The target is an arsenical resistance operon repressor from Actinomycetes, or possibly one domain of it. Its site combines helical surfaces with a pair of strands and the loop between them, and is rich in arginine.

Target sequence: MSEDVTIATRQRRTKAPGDADCGTDPLCCVPLGDAGFTEADAERVANVLKAMGDPARVRVLALIRGALSGEVCVGELVEPLGLSQPTVSHHLRVMTEAGLLRRERRGSWAWYSINADRLAEIRTLLA

The binder is an antibody Fv, starting as: VH: QVQLQQSGPRLVRPSQTLSLTCAISGDSVTNDKVLWSWIRQSPSRGLEWLGRTYVSDKQYNDYAVSVKSRITVNPDTSRNQFTLQLNSVTPEDTALYYCAREEFDDDWSEFEYIEYWGQGTLVTVSS VL: QSALTQPASVSGSPGQSITISCTGTSSDVRYMDYVNWYQQHPDKAPKVLLYETSKRPSGVSSRFSGSKSGNTASLTISGLQAEDQADYHCSSDASESTSVFGGGTKLTVL

Here is the predicted structure of the unmutated complex.
């Protein structure tokens, strides 16, 4: 029986082994259990997991995934989360800087979507 | 130093199109950190925000509901300027018109304020 | 929110403190966390005094301060000076993509 923790996102490990400059590419992760998993890789993975490790930020992921367009602005998160707008903005910044979200300014407002490749990489790591 | 220099006719007849130009020096109309807007002022209505354009790799425009059916704001990258067109004017459109640059406190700010204003152009709509 | 209401005029004597209110119409009082204040002298363009309700740009005197309570933002001018005589305008978002100004307040320094 397979314990499938799949998030409905694409799993992608397309970089050539041994050639990758993984230290600067947020989409280039070395799986755990690989002989090339470095201290820098562990720090990067730990920082991503710390960014996910907050009840509000888990709820942000769920709300964005449930959005029909696949993206939200900060105002759409305030009431569902029951948090102040500065607090929601703080969470979105933490998640964006960790690479979990993508952010695009469209005039007065910025829009946030899930970085599906990063979630797929985390799923692969934990599988 | 950023400066906004306005030009355009000061008299427009009813039912015609009001057209104004804002020339930008010390910045680019394609600066994706700012917004470019038009505001007008009259004794009876005070300051009225009319609309804006935001230019990055795409153009995004926002317009006040009261004028949305009649207004167009266009950037002109080749001349480093932006324009206001207001169609089907009436004497109620008589006002002092300002162009402006809207700013954010930093890249993560979601709310704008106006630091730079043009000199103002008094437009009279009458026969 | 669809409108911002300001008193038409206020007055004060040099050295006093005065307060100008800006009241919104939206049931979502969070719009008032993001009020901007502008000072306008006769025949001049407006100049920003405060943004995000209480933040002061570089070069603006600390005599200008801002706050909010519920659906009302307030501009306070302490140590009133003759050059403070001007029109004062508040602004806020009208929607997620549009803005609105208050009707303006004329400050007279007696």
């Amino acid at each position: 029986m397979s314990e499938d923790v799949t998030i409905a996102t694409r799993q992608r490990r397309t970089k050539a082994p041994g050639d990758a400059d993984c230290g600067t590419d947020p989409l280039c992760c070395v799986p755990l259990g690989d002989a090339g998993f470095t201290e820098a890789d562990a720090e990067r993975v730990a920082n991503v997991l710390k960014a996910m490790g907050d009840p509000a930020r888990v709820r942000v992921l769920a709300l964005i995934r449930g959005a029909l367009s696949g993206e939200v602005c900060v105002g759409e998160l305030v009431e569902p989360l029951g948090l102040s707008q500065p607090t929601v903005s703080h969470h979105l910044r933490v998640m964006t800087e960790a690479g979990l979200l993508r952010r695009e300014r469209r005039g007065s407002w910025a829009w946030y979507s899930i970085n599906a490749d990063r979630l797929a990489e985390i799923r692969t790591l934990l599988a | 130093q950023v400066q906004l220099q306005q030009s355009g006719p000061r008299l427009v007849r009813p039912s015609q199109t009001l057209s104004l130009t804002c020339a930008i020096s010390g910045d680019s109309v394609t600066n994706d950190k700012v917004l470019w807007s038009w505001i007008r002022q009259s004794p009876s209505r005070g300051l009225e925000w009319l609309g804006r354009t935001y230019v990055s790799d795409k153009q995004y425009n926002d317009y006040a509901v009261s004028v949305k059916s009649r207004i167009t704001v266009n950037p002109d990258t080749s001349r480093n300027q932006f324009t206001l067109q207001l169609n089907s004017v009436t004497p109620e459109d008589t006002a002092l018109y300002y162009c402006a640059r809207e700013e954010f406190d930093d890249d993560w700010s979601e709310f704008e304020y106006i630091e730079y204003w043009g000199q103002g152009t008094l437009v009279t709509v009458s026969s | 929110q669809s409108a911002l209401t300001q008193p038409a005029s206020v007055s004060g004597s040099p050295g006093q403190s005065i307060t100008i209110s800006c009241t919104g119409t939206s049931s979502d009082v969070r719009y008032m966390d993001y009020v901007n204040w502008y000072q306008q002298h006769p025949d001049k363009a407006p100049k920003v005094l405060l943004y995000e309700t209480s933040k002061r740009p570089s070069g603006v005197s600390s005599r200008f301060s801002g706050s909010k309570s519920g659906n009302t933002a307030s501009l306070t001018i302490s140590g009133l000076q003759a050059e403070d005589q001007a029109d004062y305008h508040c602004s806020s978002d009208a929607s997620e993509s549009t803005s609105v100004f208050g009707g303006g307040t004329k400050l007279t320094v007696l």

Binder residues are marked VH or VL and numbered sequentially along each chain, not by an antibody scheme. Every structure and binding effect described here is computed rather than measured.

How would VH W108->D / VL R30->G change the starting design's engagement with the target? It greatly weakens predicted engagement. VH W108, in CDR-H3, lies against target R93, T96 and R103, while VL R30, in CDR-L1, touches target V78. The candidate cannot be placed reliably, plausibly because both replacements give up packing surface.

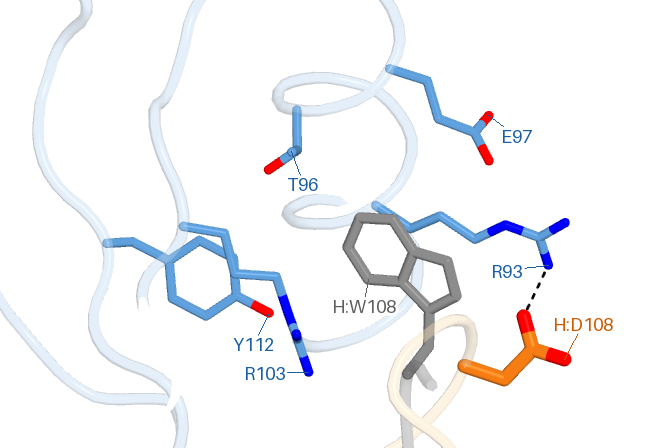
VH W108->D, with the old side chain gray, the new one orange, and target R93, T96, E97 and R103 blue. The close-ups each come from a single predicted structure, whose polar contacts are dashed; the description keeps to bonds found in a majority of the models.

Does VH F104->W / VL E96->L make the association less stable? Yes, far less stable in the prediction. VH F104 in CDR-H3 rests on target R105 and S108, and VL E96 in CDR-L3 meets target W109 through packing and a backbone hydrogen bond. No dependable pose emerges, so crowding by the larger ring is only a guess.

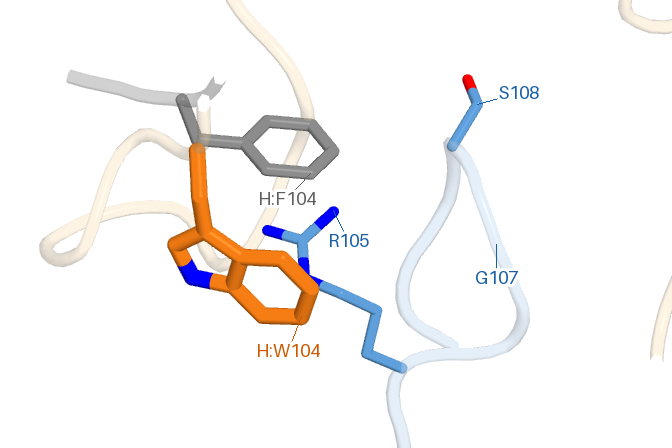
VH F104->W, laid onto the earlier pose, beside target R105, G107 and S108.

In the model, does VH L35->D / VH W108->F tighten or loosen the complex? It loosens it severely, leaving no trustworthy arrangement. VH L35 in CDR-H1 sits against target G107, where a charge may be costly to bury. Phenylalanine also offers less surface than tryptophan, and either mutation could be responsible.

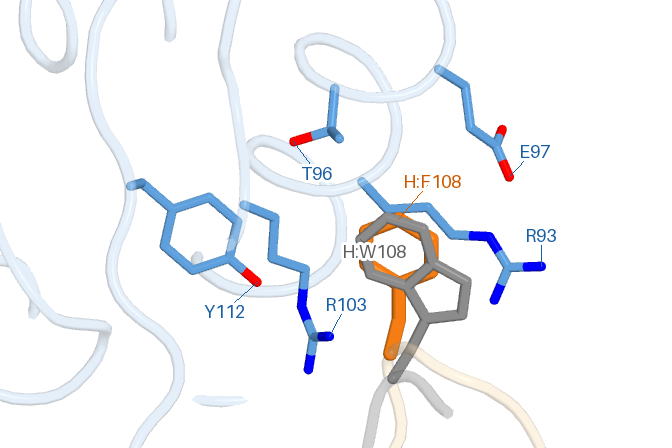
VH W108->F near target R93, T96, E97 and R103.

What would VH E110->D / VH E112->L do to engagement? It strengthens predicted engagement, and this candidate becomes the running best. In CDR-H3, VH E110 only leans on target V74, whereas the shorter aspartate forms a salt bridge with target R105 and a hydrogen bond with target S89. VH L112 packs against target S108 in place of a hydrogen bond. A better placed charge is a likely reason, though the mutations are not tested separately.

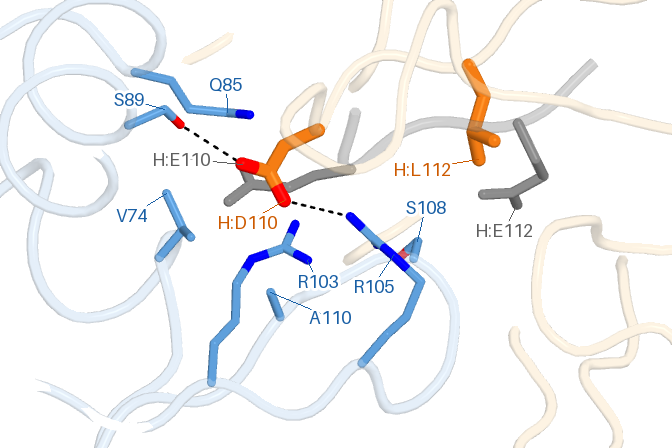
VH E110->D / VH E112->L among target V74, S89, R105 and S108.

Is the association less stable with VH L35->Y / VH F104->E? Yes, its computed stability falls sharply. VH L35 fits against target G107 and S108, and VH F104 against target R105 and S108. The candidate has no reliable pose; tyrosine may be too bulky, or glutamate a poor substitute for a ring, even beside arginine.

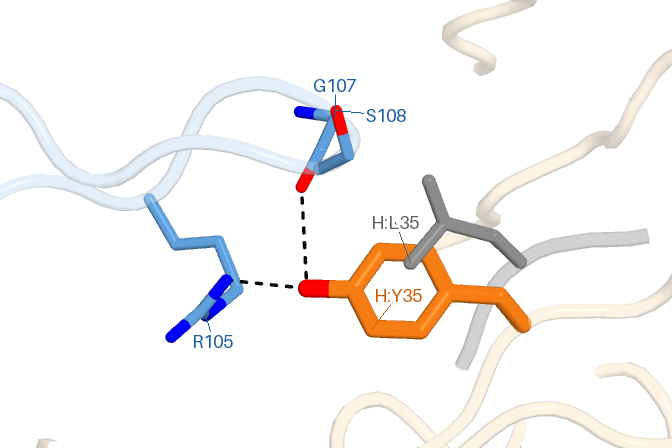
VH L35->Y beside target R105, G107 and S108.

Does VH L112->H / VL S95->L tighten or loosen the modelled complex? It tightens it, and both mutations carry forward. Histidine touches target S108 as leucine does, and VL position 95 in CDR-L3 has no steady contact before or after. VH D110 trades its hydrogen bond to target S89 for one to the backbone of target A110. The contacts do not clearly explain the gain.

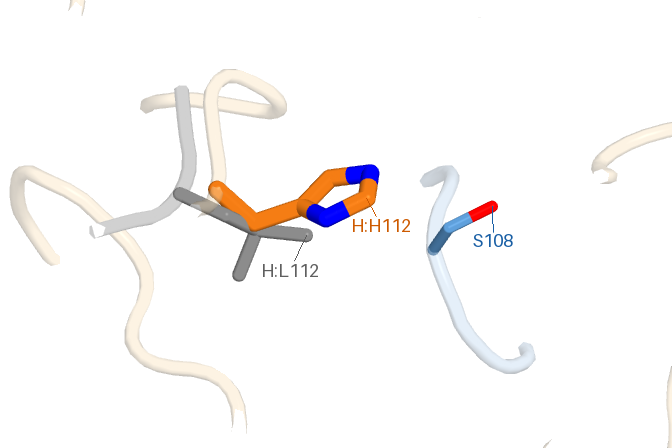
VH L112->H next to target S108.

How would VH Y54->S / VH F104->Y alter engagement? Predicted engagement is much weaker. VH Y54 in CDR-H2 covers target R105, R106 and G107, while serine only grazes the glycine. VH Y104 adds hydrogen bonds to target R105 and the target S108 backbone, but VH D110 loses its salt bridge. The new bonds apparently cannot repay these losses.

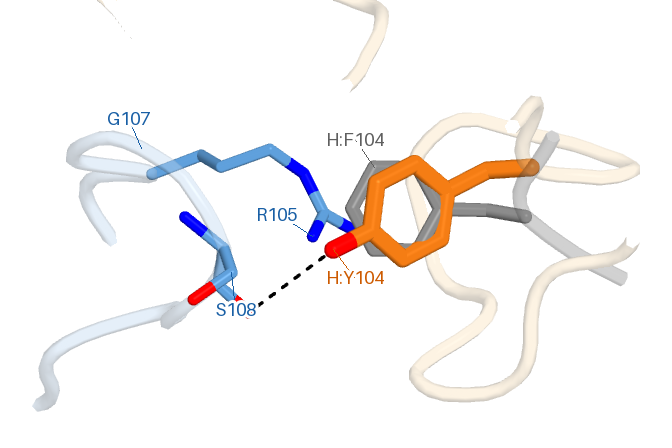
VH F104->Y with target R105, G107 and S108.

Does VH D105->Y / VL D28->L destabilize the association? No, it is predicted to become more stable, giving a new running best. Neither position, in CDR-H3 and CDR-L1 respectively, holds a steady target contact before or after. Elsewhere, VL D33 and VL Y34 settle against target P86, and VL S97 hydrogen bonds to target S108, so the benefit may be indirect.

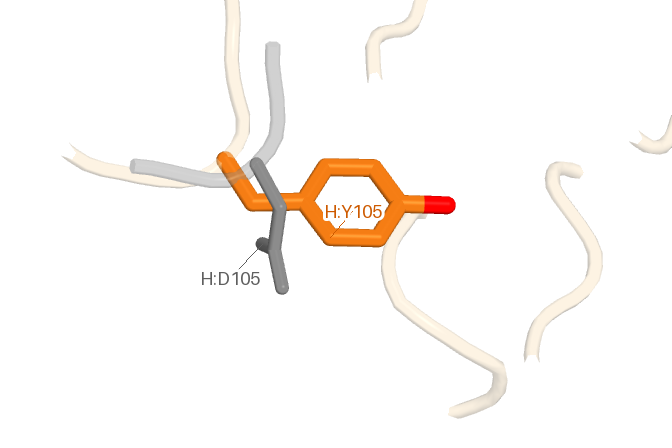
VH D105->Y, with no target residue close enough to draw.

Is the modelled complex tighter or looser with VH F111->Y / VL L95->Y? Neither; it is about the same, and the running best stands. VH F111 in CDR-H3 contacts target Q85 and P86, while tyrosine keeps only the glutamine. VL L95 by now lies against target W109, and its replacement meets target G75 instead. Large side chains seem tolerated at both positions.

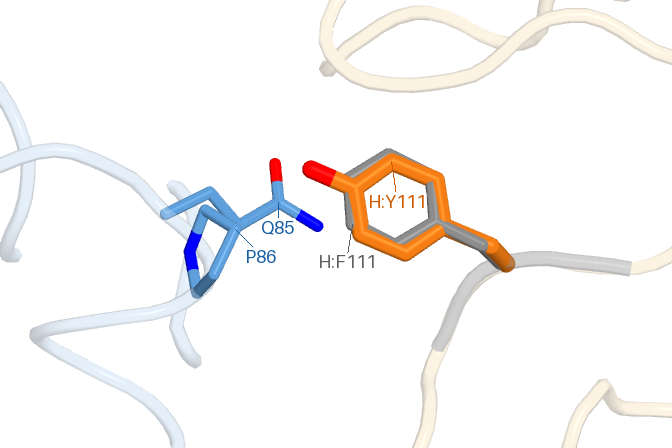
VH F111->Y beside target Q85 and P86.

How does engagement respond to VH Y54->Q / VH S109->M? It weakens greatly in the prediction. Glutamine hydrogen bonds to the backbone of target G107 but gives up the ring's packing against target R105 and R106. VH M109 in CDR-H3 keeps serine's backbone hydrogen bond to target R105. The missing ring is again a suspect, although methionine's bulk may contribute.

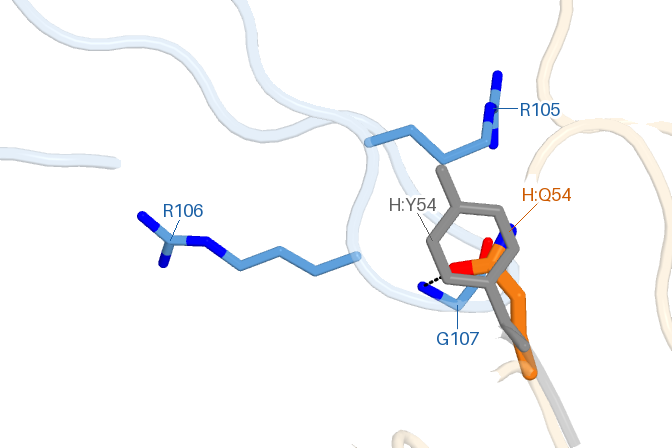
VH Y54->Q against target R105, R106 and G107.

Would VH Y60->D / VH D110->L make the association less stable? Yes, predicted stability drops steeply, and no credible pose remains. VH Y60 in CDR-H2 rests on target R106, and VH D110 pairs with target R105. The candidate removes both an aromatic surface and that charge pairing, and either loss could matter.

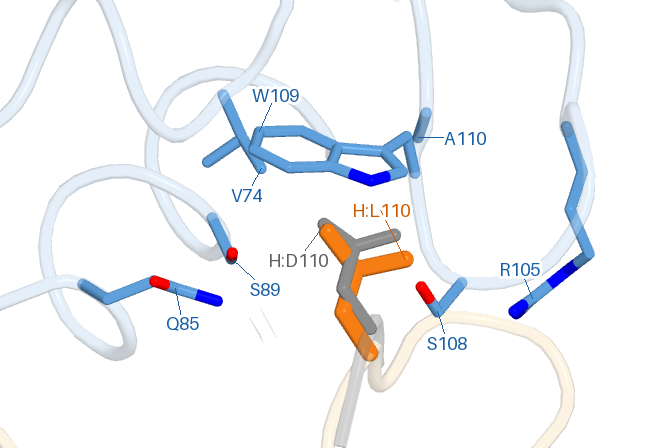
VH D110->L among target V74, R105, W109 and A110.

In the model, does VH R52->L / VH D110->M tighten or loosen the complex? It loosens it greatly. Leucine loses the faint contact of VH R52, in CDR-H2, with target S108. Methionine packs against target V74, W109 and A110, but lacks aspartate's salt bridge and hydrogen bond. Nonpolar packing seems a poor exchange here.

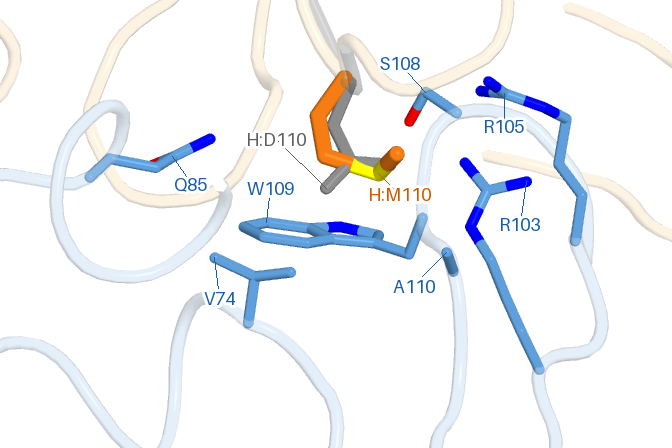
VH D110->M among target V74, R105, W109 and A110.

What happens to engagement with VH F111->Y / VL L95->S? It is predicted to weaken. VH Y111 hydrogen bonds to target Q85 but leaves target P86, and VL S95 loses leucine's hold on target W109. The same VH mutation is tolerated alongside VL Y95, so the comparison points to the small serine as the cost.

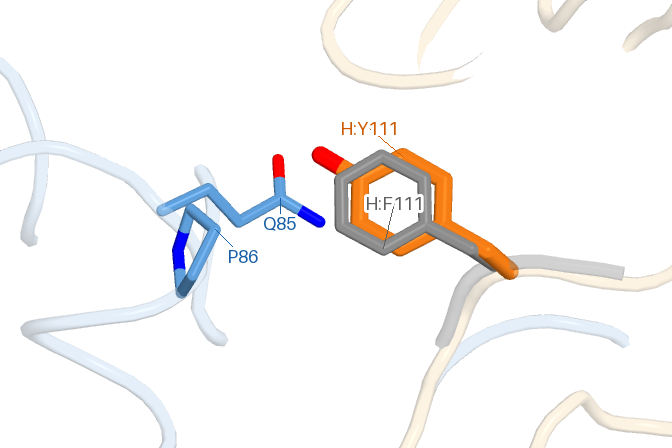
VH F111->Y near target Q85 and P86.

Does VH F104->I / VL D33->T leave the association less stable? Yes, computed stability declines. Isoleucine retains contact with target R105 but not target S108, and VL position 33 in CDR-L1 moves from target P86 to target V78 and Q85. The pose shifts, creating polar contacts elsewhere but breaking the VH S109 backbone bond to target R105. Neither mutation can be blamed alone.

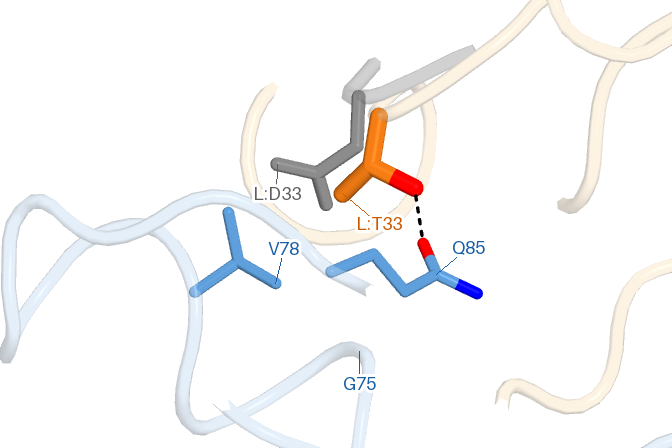
VL D33->T, with the old binder laid onto the new pose, near target G75, V78 and Q85.

Would VH D110->Y / VH F111->S tighten or loosen the modelled complex? It loosens it by a wide margin. VH Y110 reaches target Q85 and W109 but cannot form the salt bridge to target R105, while VH S111 loses the packing against target Q85 and P86. A new ring apparently does not compensate.

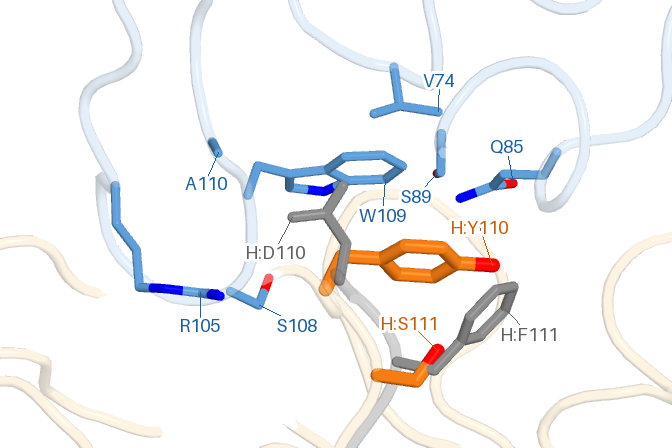
VH D110->Y / VH F111->S with target Q85, R105, W109 and A110.

How would VH H112->L / VL A94->L change engagement? It strengthens predicted engagement, and both mutations join the running best. VH position 112 only brushes target S108 either way, and VL L94 in CDR-L3 loses alanine's glancing contact with target W109. VH Y60 gains packing against target G107, but the contacts offer no clear explanation.

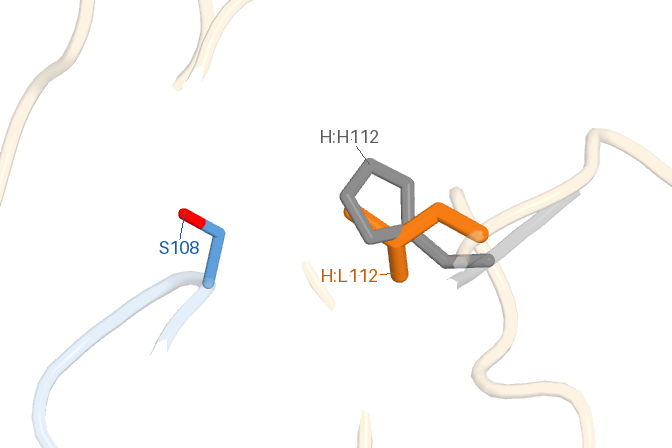
VH H112->L next to target S108.

Does VH W108->D / VL L95->S make the association less stable? Yes, much less stable in the prediction. VH W108 spans target R93, T96, E97 and R103, whereas aspartate packs only against target R93 and puts a negative charge near target E97. VL S95 scarcely reaches target W109, where leucine packs. Lost surface and repulsion probably combine.

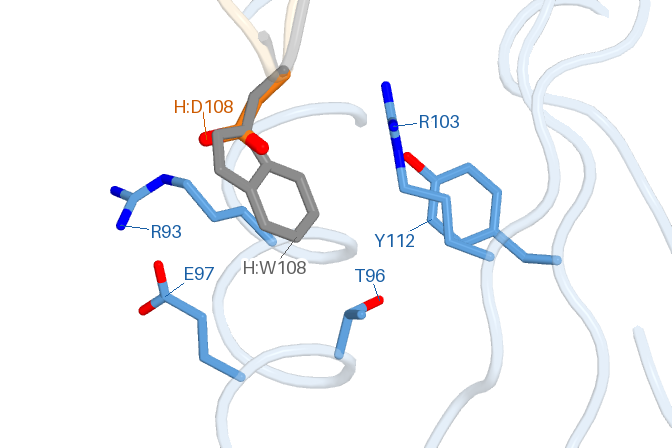
VH W108->D beside target R93, T96, E97 and R103.

The best design overall carries VH D105->Y / VH E110->D / VH E112->L / VL D28->L / VL A94->L / VL S95->L. It has a confidently modelled interface and is predicted to bind far better than the start.

Its sequence: VH: QVQLQQSGPRLVRPSQTLSLTCAISGDSVTNDKVLWSWIRQSPSRGLEWLGRTYVSDKQYNDYAVSVKSRITVNPDTSRNQFTLQLNSVTPEDTALYYCAREEFYDDWSDFLYIEYWGQGTLVTVSS VL: QSALTQPASVSGSPGQSITISCTGTSSLVRYMDYVNWYQQHPDKAPKVLLYETSKRPSGVSSRFSGSKSGNTASLTISGLQAEDQADYHCSSDLLESTSVFGGGTKLTVL

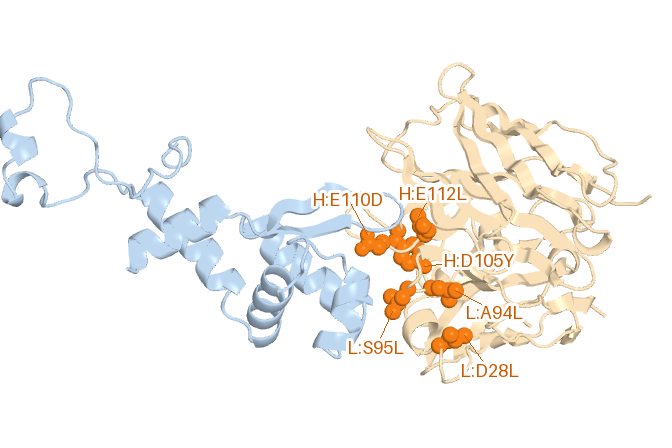
The whole final complex, with the target pale blue, the binder pale orange, and side chains that differ from the start as orange spheres.

For this target, the predictions favor a short acidic side chain at VH 110, paired with target R105, amid broad aromatic packing. VH Y54, Y60 and F104, helped by VH L35, cover the target stretch from R105 to S108. VH W108 spans target R93, T96, E97 and R103, while VH D107 and S109 add backbone hydrogen bonds to the target strand. A ring at VH 111 suits target Q85, and VL 95 does better with leucine or tyrosine than with serine. VH 112 shows no clear preference between leucine and histidine.

Because the mutations come in pairs, most single-position preferences remain inferences. With that caution, the predictions argue against exchanging the VH 110 charge for hydrophobic bulk, replacing the contacting aromatics with small or acidic residues, altering VH L35 or F104, and placing a negative charge beside target E97.